Student: The target is a bacterial response regulator receiver protein. Here are the two starting sequences.

Target: MRKILIIDDSLYQRRSIRKILSQKPYEIQEATNGREGLEMLKSYQPDCVILDILMPDMDGLAFLATTQKQGETTPIIVLTADIQETTRRECQRLGASAIEYKPLSPLDSEKFLEMVERIIQSKGGAST

Starting binder: SNKEKIRHILRSLGEHARDFPMVIIELIQLSDPEEIKERYRELEDAEEKIREDMERLRKEIKKL

Co-folded model of the target and the binder:
Amino acid sequence: MRKILIIDDSLYQRRSIRKILSQKPYEIQEATNGREGLEMLKSYQPDCVILDILMPDMDGLAFLATTQKQGETTPIIVLTADIQETTRRECQRLGASAIEYKPLSPLDSEKFLEMVERIIQSKGGAST
Amino acid sequence: SNKEKIRHILRSLGEHARDFPMVIIELIQLSDPEEIKERYRELEDAEEKIREDMERLRKEIKKL
């Protein structure tokens, strides 16, 4: 069973993301801030992280910088309301596997789920 | 910079404020008591996050 870690400080947002992911047999855990997210990245060992940028204290850019410095290879998908181009460029520079934007319409949710599945499979894929 | 920190807080505040109408739309349509309670907790969470962002904003505004 594939494991996903959601890192977002908003209870509503975490439920919204969990609802989208519920269409697949994922095991899901949640962190409410970046520091908790770093702890759970080690303890839960997810196959993929879904990361918000706009969080207090340790924001998502700081999370990405920390995981990159630590050599973390778990794919990190950014899902954020921060539409600034500078944020997008920094996420790319810091090794985000994808950058997607809130809010997700029903059609966007379907495409988001397909993208999550592709990213997980590319990391978990063995040889032919 | 202080100005960029204020902008970051304002973006966070805007995100949390948008959770309110989204939760309210769902809450209006529910009849199951446990779902109503869960959506209400989400509304309370959004209110708390807004208050925290306002407090951070107040501190930065004082530095101007």
């Amino acid at each position: 069973m594939r494991k996903i870690l959601i890192i977002d400080d908003s209870l509503y947002q975490r439920r919204s993301i969990r609802k989208i992911l519920s269409q697949k047999p994922y095991e899901i855990q949640e962190a409410t801030n970046g520091r908790e997210g770093l702890e759970m990245l080690k303890s839960y060992q997810p196959d993929c992280v879904i990361l918000d940028i706009l969080m207090p204290d340790m924001d998502g850019l700081a999370f990405l910088a920390t995981t990159q410095k630590q050599g973390e290879t778990t794919p990190i998908i950014v899902l954020t309301a921060d539409i600034q181009e500078t944020t997008r460029r920094e996420c790319q520079r810091l090794g985000a596997s994808a950058i997607e934007y809130k809010p997700l319409s029903p059609l966007d949710s379907e495409k988001f789920l397909e993208m999550v599945e592709r990213i997980i499979q590319s990391k978990g894929g063995a040889s032919t | 910079s202080n100005k960029e920190k204020i902008r970051h807080i304002l973006r966070s505040l805007g995100e949390h404020a948008r959770d309110f109408p989204m939760v309210i739309i769902e809450l209006i349509q529910l009849s199951d008591p446990e779902e109503i309670k869960e959506r209400y907790r989400e509304l309370e969470d959004a209110e708390e996050k807004i208050r925290e962002d306002m407090e951070r904003l107040r501190k930065e505004i004082k530095k101007l």

Tutor: Everything we discuss, structures and binding outcomes alike, is a computational estimate drawn from predicted interfaces; none of it has been measured.

Student: The first round is His8→Phe, on the binder's first helix. What does His8 touch, and what does the swap do?

Tutor: His8 rests against the target's Asp59. Predicted binding is about the same with Phe, so the starting design remains the reference. Phe8 still contacts Asp59 and adds Leu54 and Met55. The new greasy contacts probably offset the loss of a polar group beside an acid, without beating it.

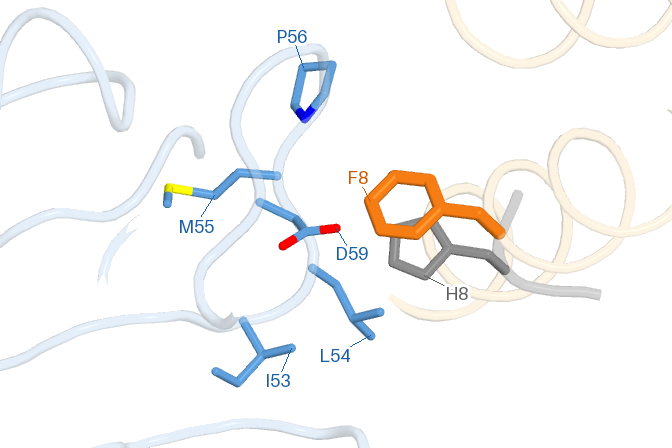
His8→Phe near the target's Leu54, Met55 and Asp59, with the old side chain gray, the new one orange and the target's residues blue. Only one of the repeated predictions is pictured each time, with dashes for its possible hydrogen bonds; the discussion ignores those that don't recur across predictions.

Student: Next is Arg39→His, on the second helix.

Tutor: Arg39 lies against the target's Arg15, two positive charges close together. The swap is computed to be neutral, and the reference stays. His39 keeps the contact and adds a hydrogen bond to Arg15. Easing the charge clash looks sensible, yet it brings no predicted gain, and the contacts don't say why.

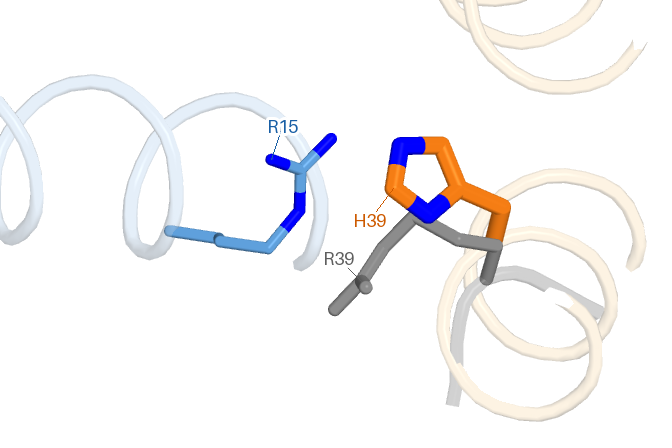
Arg39→His beside the target's Arg15.

Student: Then Met22→Trp, in the first helix. Met22 touches the target's Tyr12, doesn't it?

Tutor: It does. The Trp version is predicted to bind worse, so Met22 stays in the reference. Trp22 still meets Tyr12 and also reaches the target's Pro103, so contact alone doesn't explain the result. Perhaps the much larger side chain is harder to accommodate.

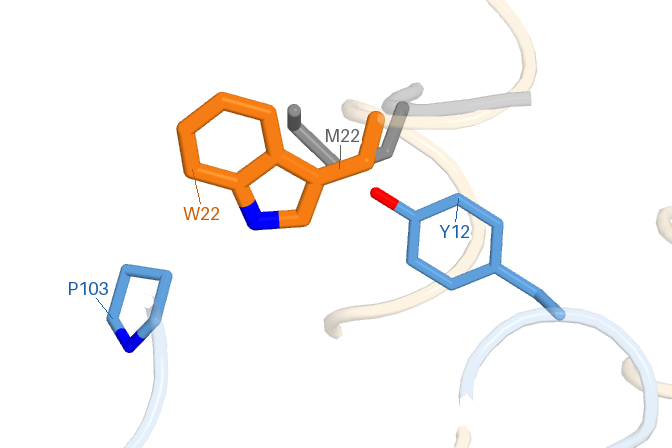
Met22→Trp near the target's Tyr12 and Pro103.

Student: Now three swaps together: Glu26→Ile + Arg41→Val + Lys49→Arg.

Tutor: In the first helix, Glu26 forms a salt bridge with the target's Arg15. In the second, Arg41 only grazes Leu11, while Lys49 contacts Asp9 and hydrogen-bonds to its backbone. The trio is computed to be unfavorable and is not kept. Ile26 loses the salt bridge and has just a faint contact with Tyr12; Val41 sits against Leu11; Arg49 still contacts Asp9 but drops the hydrogen bond. A new hydrogen bond from the binder's Glu38 backbone to Arg15 doesn't rescue it. Losing polar pairings may be the cause, but the three swaps can't be separated.

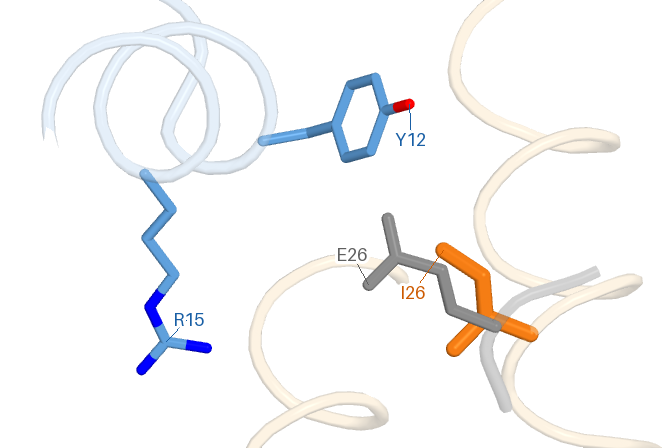
Glu26→Ile, from the triple swap, near the target's Tyr12 and Arg15.

Student: Another trio: Arg11→Ser + Glu15→Trp + Lys49→His.

Tutor: Arg11, on the first helix, packs against the target's Leu54 and Gln84 and hydrogen-bonds to Gln84. Glu15, one turn along, pairs with Lys102 and touches Leu54 and Ala81, though it sits near the like-charged Asp52. Lys49 holds Asp9 as before. The result is a large predicted loss, and the reference is unchanged. The model finds no arrangement it trusts, so there are no new contacts to read. All three swaps remove a charged side chain or weaken its charge, which may matter, but no single one can be blamed.

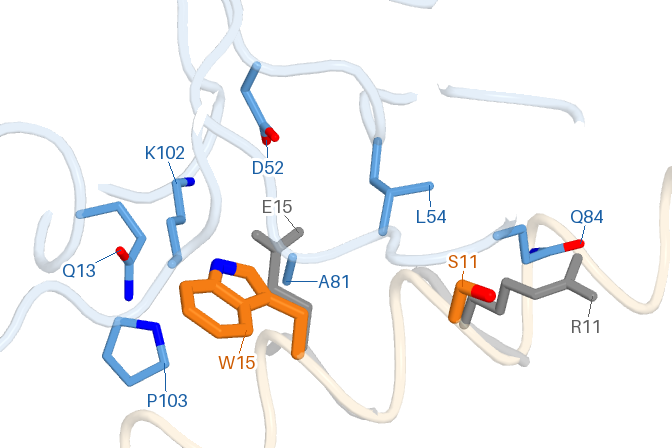
Arg11→Ser and Glu15→Trp near target residues including Asp52, Leu54, Gln84 and Lys102.

Student: What about Glu15→Phe + Val23→Phe + Arg39→Tyr?

Tutor: Glu15 has the Lys102 salt bridge, Val23 packs on the target's Tyr12 from the first helix, and Arg39 lies by Arg15. Predicted binding is far weaker, so none of these is carried forward. Again the bound pose is too uncertain to interpret. Three aromatic rings replacing smaller or charged groups may simply suit this surface badly, though the round can't show which one matters.

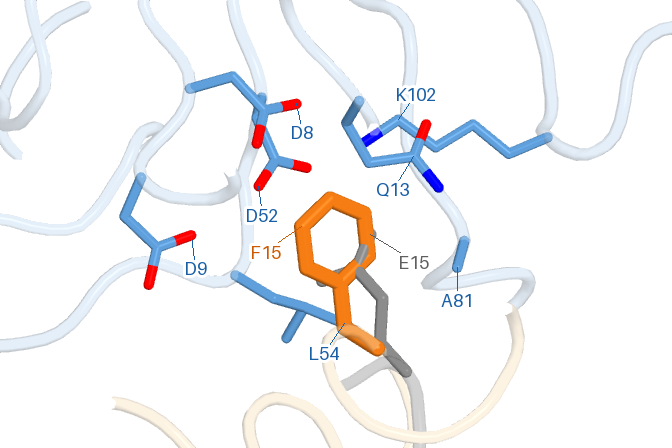
Glu15→Phe, laid onto the earlier design's pose, near target residues including Asp52, Leu54 and Lys102.

Student: And His8→Ser + Val23→Ala + Arg39→Ile?

Tutor: The old side chains touch the target's Asp59, Tyr12 and Arg15 respectively. This trio is predicted to bind much worse, and the reference holds. The prediction gives no dependable pose. Ser and Ala are smaller than what they replace, so lost contact is a plausible reason, but the effect belongs to the set.

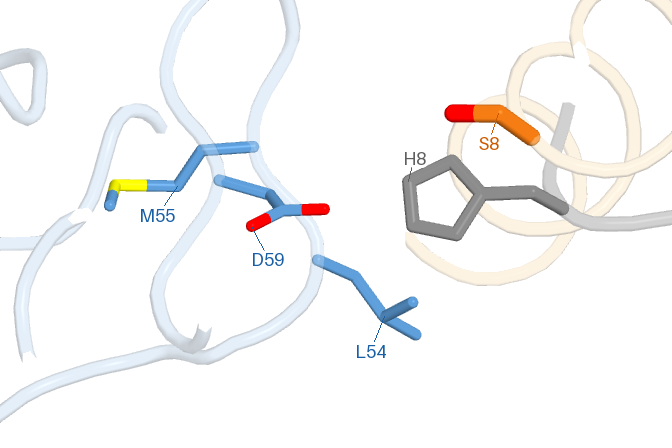
His8→Ser, from the triple swap, near the target's Leu54, Met55 and Asp59.

Student: A single swap now: Ser12→Val, on the first helix.

Tutor: Ser12 has only a glancing contact with the target's Leu54. Val brings a predicted gain, and this version becomes the reference. Val12 packs on both Leu54 and Met55. Nearby, the binder's His8 now hydrogen-bonds to Met55's backbone and His16 touches Asp9, although Glu15 also comes close to that acid. A greasy side chain facing two greasy residues is the likely reason.

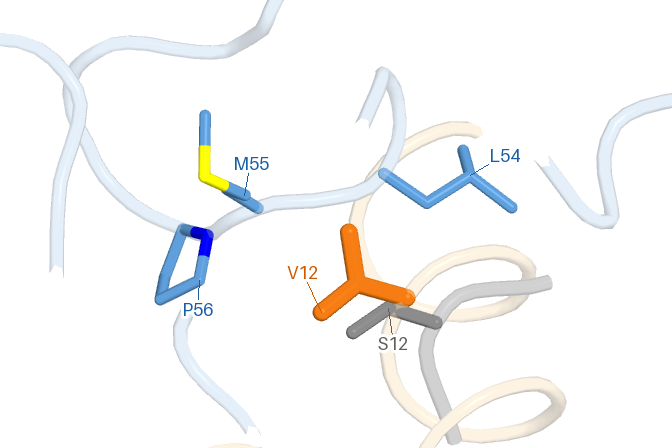
Ser12→Val near the target's Leu54, Met55 and Pro56.

Student: With Val12 in place, the next swap is Arg11→Leu.

Tutor: Arg11 still packs on the target's Leu54 and Gln84 and hydrogen-bonds to Gln84. Predicted binding hardly moves, and Arg11 stays. Leu11 keeps Leu54 but gives up Gln84. Presumably its greasy contact makes up for the lost polar one.

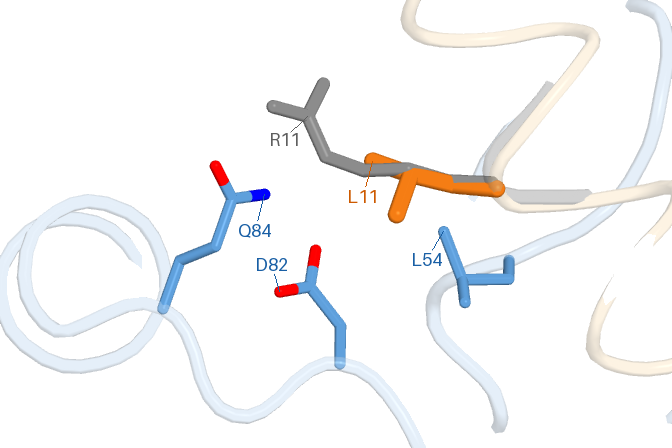
Arg11→Leu near the target's Leu54, Asp82 and Gln84.

Student: Then Glu26→Arg + Arg41→Leu + Asp45→Glu.

Tutor: Glu26 pairs with the target's Arg15, Arg41 grazes Leu11, and Asp45, on the second helix, packs on Leu11 and hydrogen-bonds to its backbone. The combination is computed to be strongly unfavorable, so the reference is untouched. No reliable pose emerges. Arg26 would put a positive charge where a negative one had faced Arg15, a likely problem, but its share of the loss is unknown.

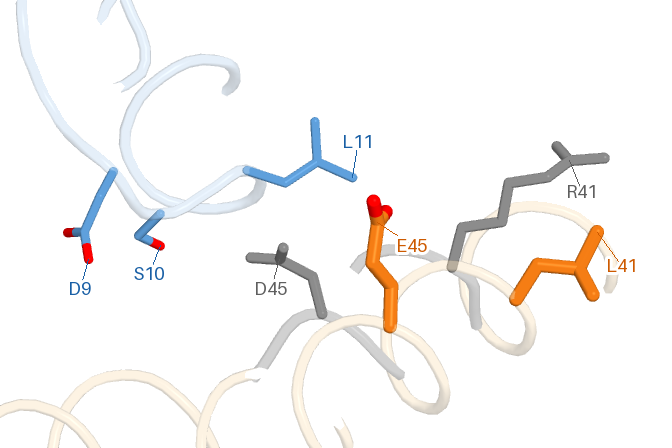
Arg41→Leu and Asp45→Glu, laid onto the earlier design's pose, near the target's Asp9, Ser10 and Leu11.

Student: Glu15→Lys reverses a charge. What is Glu15 doing in the current reference?

Tutor: It pairs with the target's Lys102 and touches Leu54 and Ala81, but lies close to two acids, Asp9 and Asp52. With Lys, predicted binding is stronger, and the swap enters the reference. Lys15 forms salt bridges with Asp8, Asp9 and Asp52, packs on Leu54 and hydrogen-bonds to its backbone. A positive charge probably suits this acidic cluster better than a negative one.

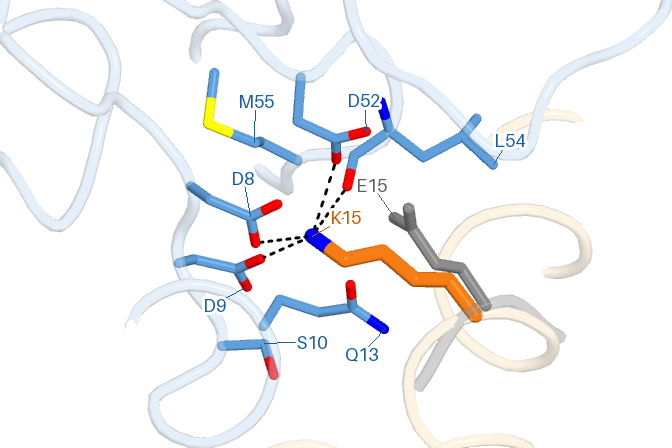
Glu15→Lys near target residues including Asp8, Asp9, Asp52 and Leu54.

Student: Now Arg11→Gly + Glu42→Leu + Asp45→Leu.

Tutor: Arg11 contacts the target's Leu54 and Gln84. On the second helix, Glu42 forms a salt bridge with Arg15 and packs on Leu11 and Tyr12, while Asp45 holds Leu11's backbone. The outcome is a large predicted loss, and all three swaps are dropped. Gly11 and Leu45 scarcely touch the target; Leu42 keeps Leu11 and Arg15 but not the salt bridge. Contacts from the binder's Glu26, Arg39 and Lys49 also disappear. Losing so many polar links is a reasonable explanation for the set, not for any one swap.

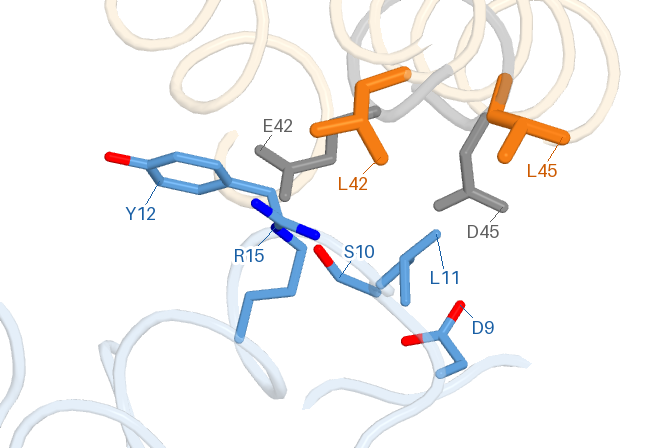
Glu42→Leu and Asp45→Leu near target residues including Leu11, Tyr12 and Arg15.

Student: Glu38→Met is next, on the second helix.

Tutor: Glu38 has no steady contact with the target. The swap makes no real difference to predicted binding, so Glu38 remains. Met38 only skims the target's Arg15, while the binder's Glu26 gains a hydrogen bond to Tyr12. So slight a contact would be expected to change little.

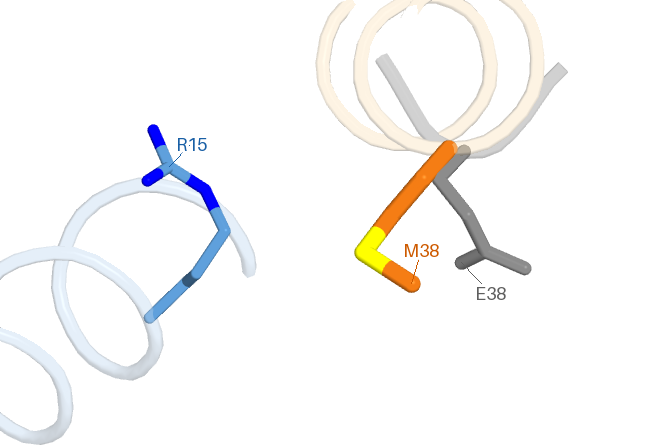
Glu38→Met near the target's Arg15.

Student: And Arg41→Glu, also on the second helix?

Tutor: Arg41 just grazes the target's Leu11. Predicted binding is level with the reference, which keeps Arg41. Glu41 makes the same faint contact, so even a reversed charge seems to matter little here.

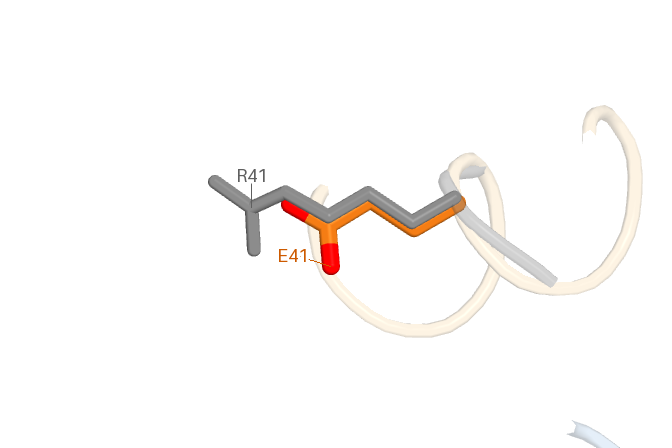
Arg41→Glu, with no target residue close enough to be drawn.

Student: Next, Lys15→Leu + Asp19→Tyr + Lys49→Val.

Tutor: Lys15 engages the target's three acids and Leu54. Asp19, also on the first helix, hydrogen-bonds to Ser10 and Gln13 and packs on Tyr12, and Lys49 holds Asp9. The trio is predicted to bind far worse, and the reference stands. No bound pose is clear enough to describe. Each swap removes a charged side chain from a polar part of the interface, a likely but shared cause.

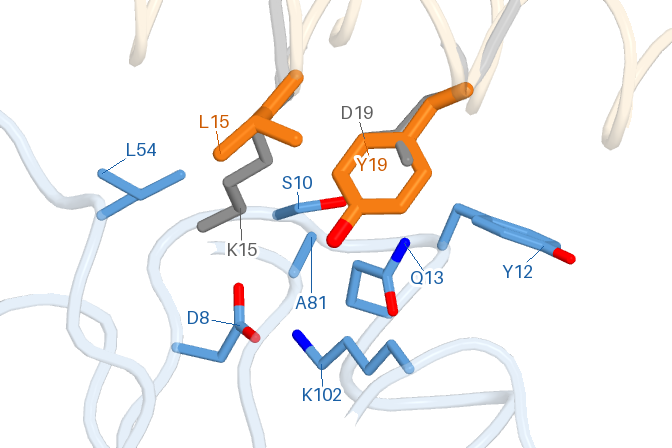
Lys15→Leu and Asp19→Tyr, laid onto the earlier design's pose, near target residues including Asp8, Ser10, Tyr12 and Gln13.

Student: Ile28→Met, near the end of the first helix?

Tutor: Ile28 has no steady contact with the target. The swap is computed to be neutral, and Ile28 stays. Met28 doesn't reach the target either, which fits the flat result.

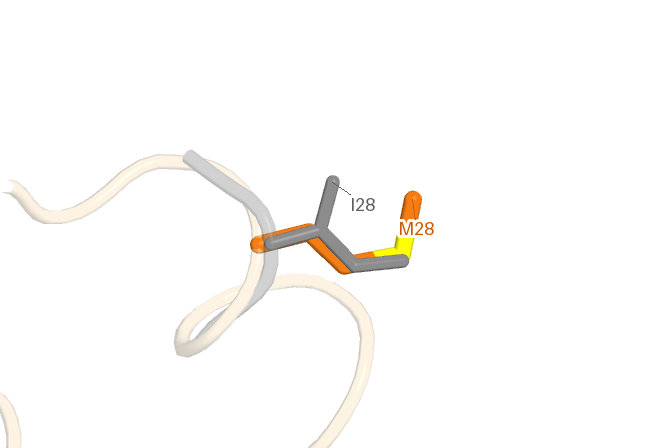
Ile28→Met, with no target residue close enough to be drawn.

Student: Then Lys15→Arg, which keeps the positive charge.

Tutor: Lys15 bridges to the target's Asp8, Asp9 and Asp52 and hydrogen-bonds to Leu54's backbone. Arg is predicted to bind worse, so Lys15 remains. Arg15 on the binder retains all three salt bridges and the Leu54 packing, but loses that hydrogen bond and sits close to the like-charged Lys102. The binder's His8 also loses its bond to Met55's backbone. Charge alone is evidently not enough; the bulkier Arg probably fits less well.

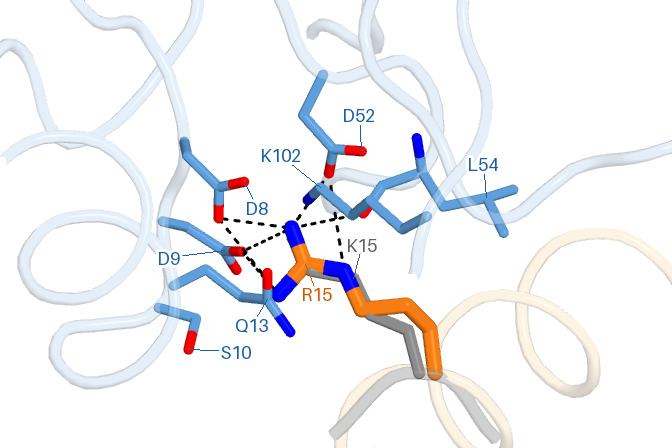
Lys15→Arg near target residues including Asp8, Asp9, Asp52, Leu54 and Lys102.

Student: Now Ile36→Lys + Glu38→Met + Arg41→Glu, all on the second helix.

Tutor: In the reference, Ile36 and Glu38 have no steady target contact, and Arg41 only grazes Leu11. Together the swaps give a predicted gain, and the trio joins the reference. Met38 now packs on the target's Arg15, and the binder's Glu26 hydrogen-bonds to Tyr12, while Arg11 lets go of Leu54. Lys36 still touches nothing and Glu41 barely does. Glu38→Met and Arg41→Glu were each neutral alone, so the gain may come from Ile36→Lys or from the combination. The contacts don't settle it.

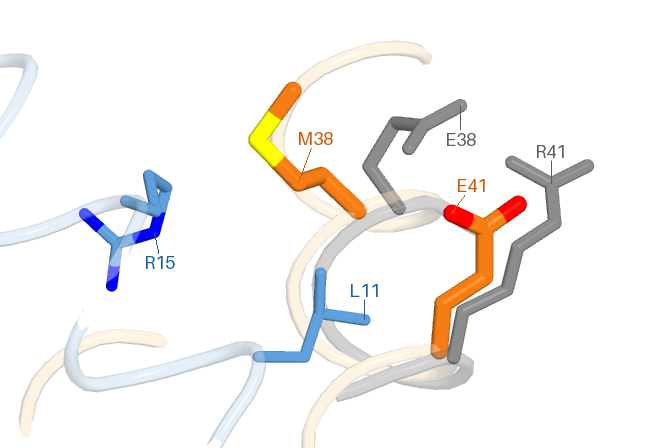
Glu38→Met and Arg41→Glu near the target's Leu11 and Arg15.

Student: So which design is the overall best?

Tutor: This one, carrying Ser12→Val, Glu15→Lys, Ile36→Lys, Glu38→Met and Arg41→Glu. It is predicted to bind far better than the starting design.

Final binder: SNKEKIRHILRVLGKHARDFPMVIIELIQLSDPEEKKMRYEELEDAEEKIREDMERLRKEIKKL

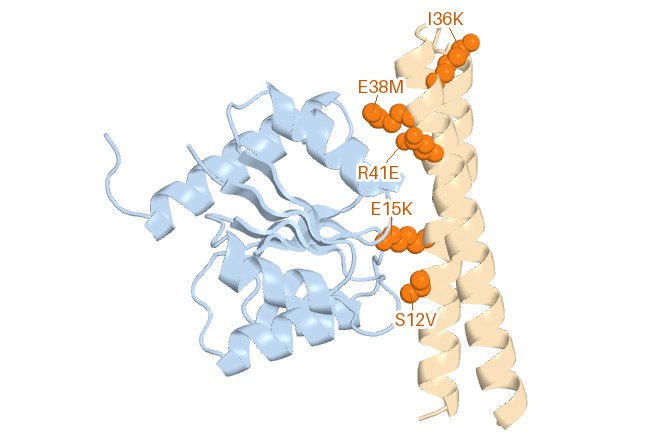
The whole final complex, with the target pale blue, the binder pale orange and the side chains that differ from the start as orange spheres.

Student: What does this target want from a binder?

Tutor: The predictions favor a positive side chain at binder position 15, facing the target's Asp8, Asp9 and Asp52. Lys is preferred there over both Glu and Arg. Beside it, position 12 favors a compact greasy residue such as Val against Leu54 and Met55. Position 11 is more tolerant: Arg and Leu come out level.

Student: And around the target's Tyr12 and Arg15?

Tutor: Met22 is favored over Trp. Acids at positions 26 and 42 suit Arg15, and Asp19, Asp45 and Lys49 supply hydrogen bonds to the Ser10 and Gln13, Leu11 and Asp9 regions. Every round that replaced one of these five polar residues lost predicted binding, but always alongside other swaps, so keeping them is prudent rather than proven. The same doubt covers Val23, and the large aromatics tried at position 15. Positions 8 and 39 each accept one single swap, to Phe and His, without a predicted change.

Student: What about positions with little contact?

Tutor: They can still matter in combination, as positions 36, 38 and 41 suggest. What the predictions advise against is stripping out several polar contacts at once, or adding bulk just because it reaches more of the target.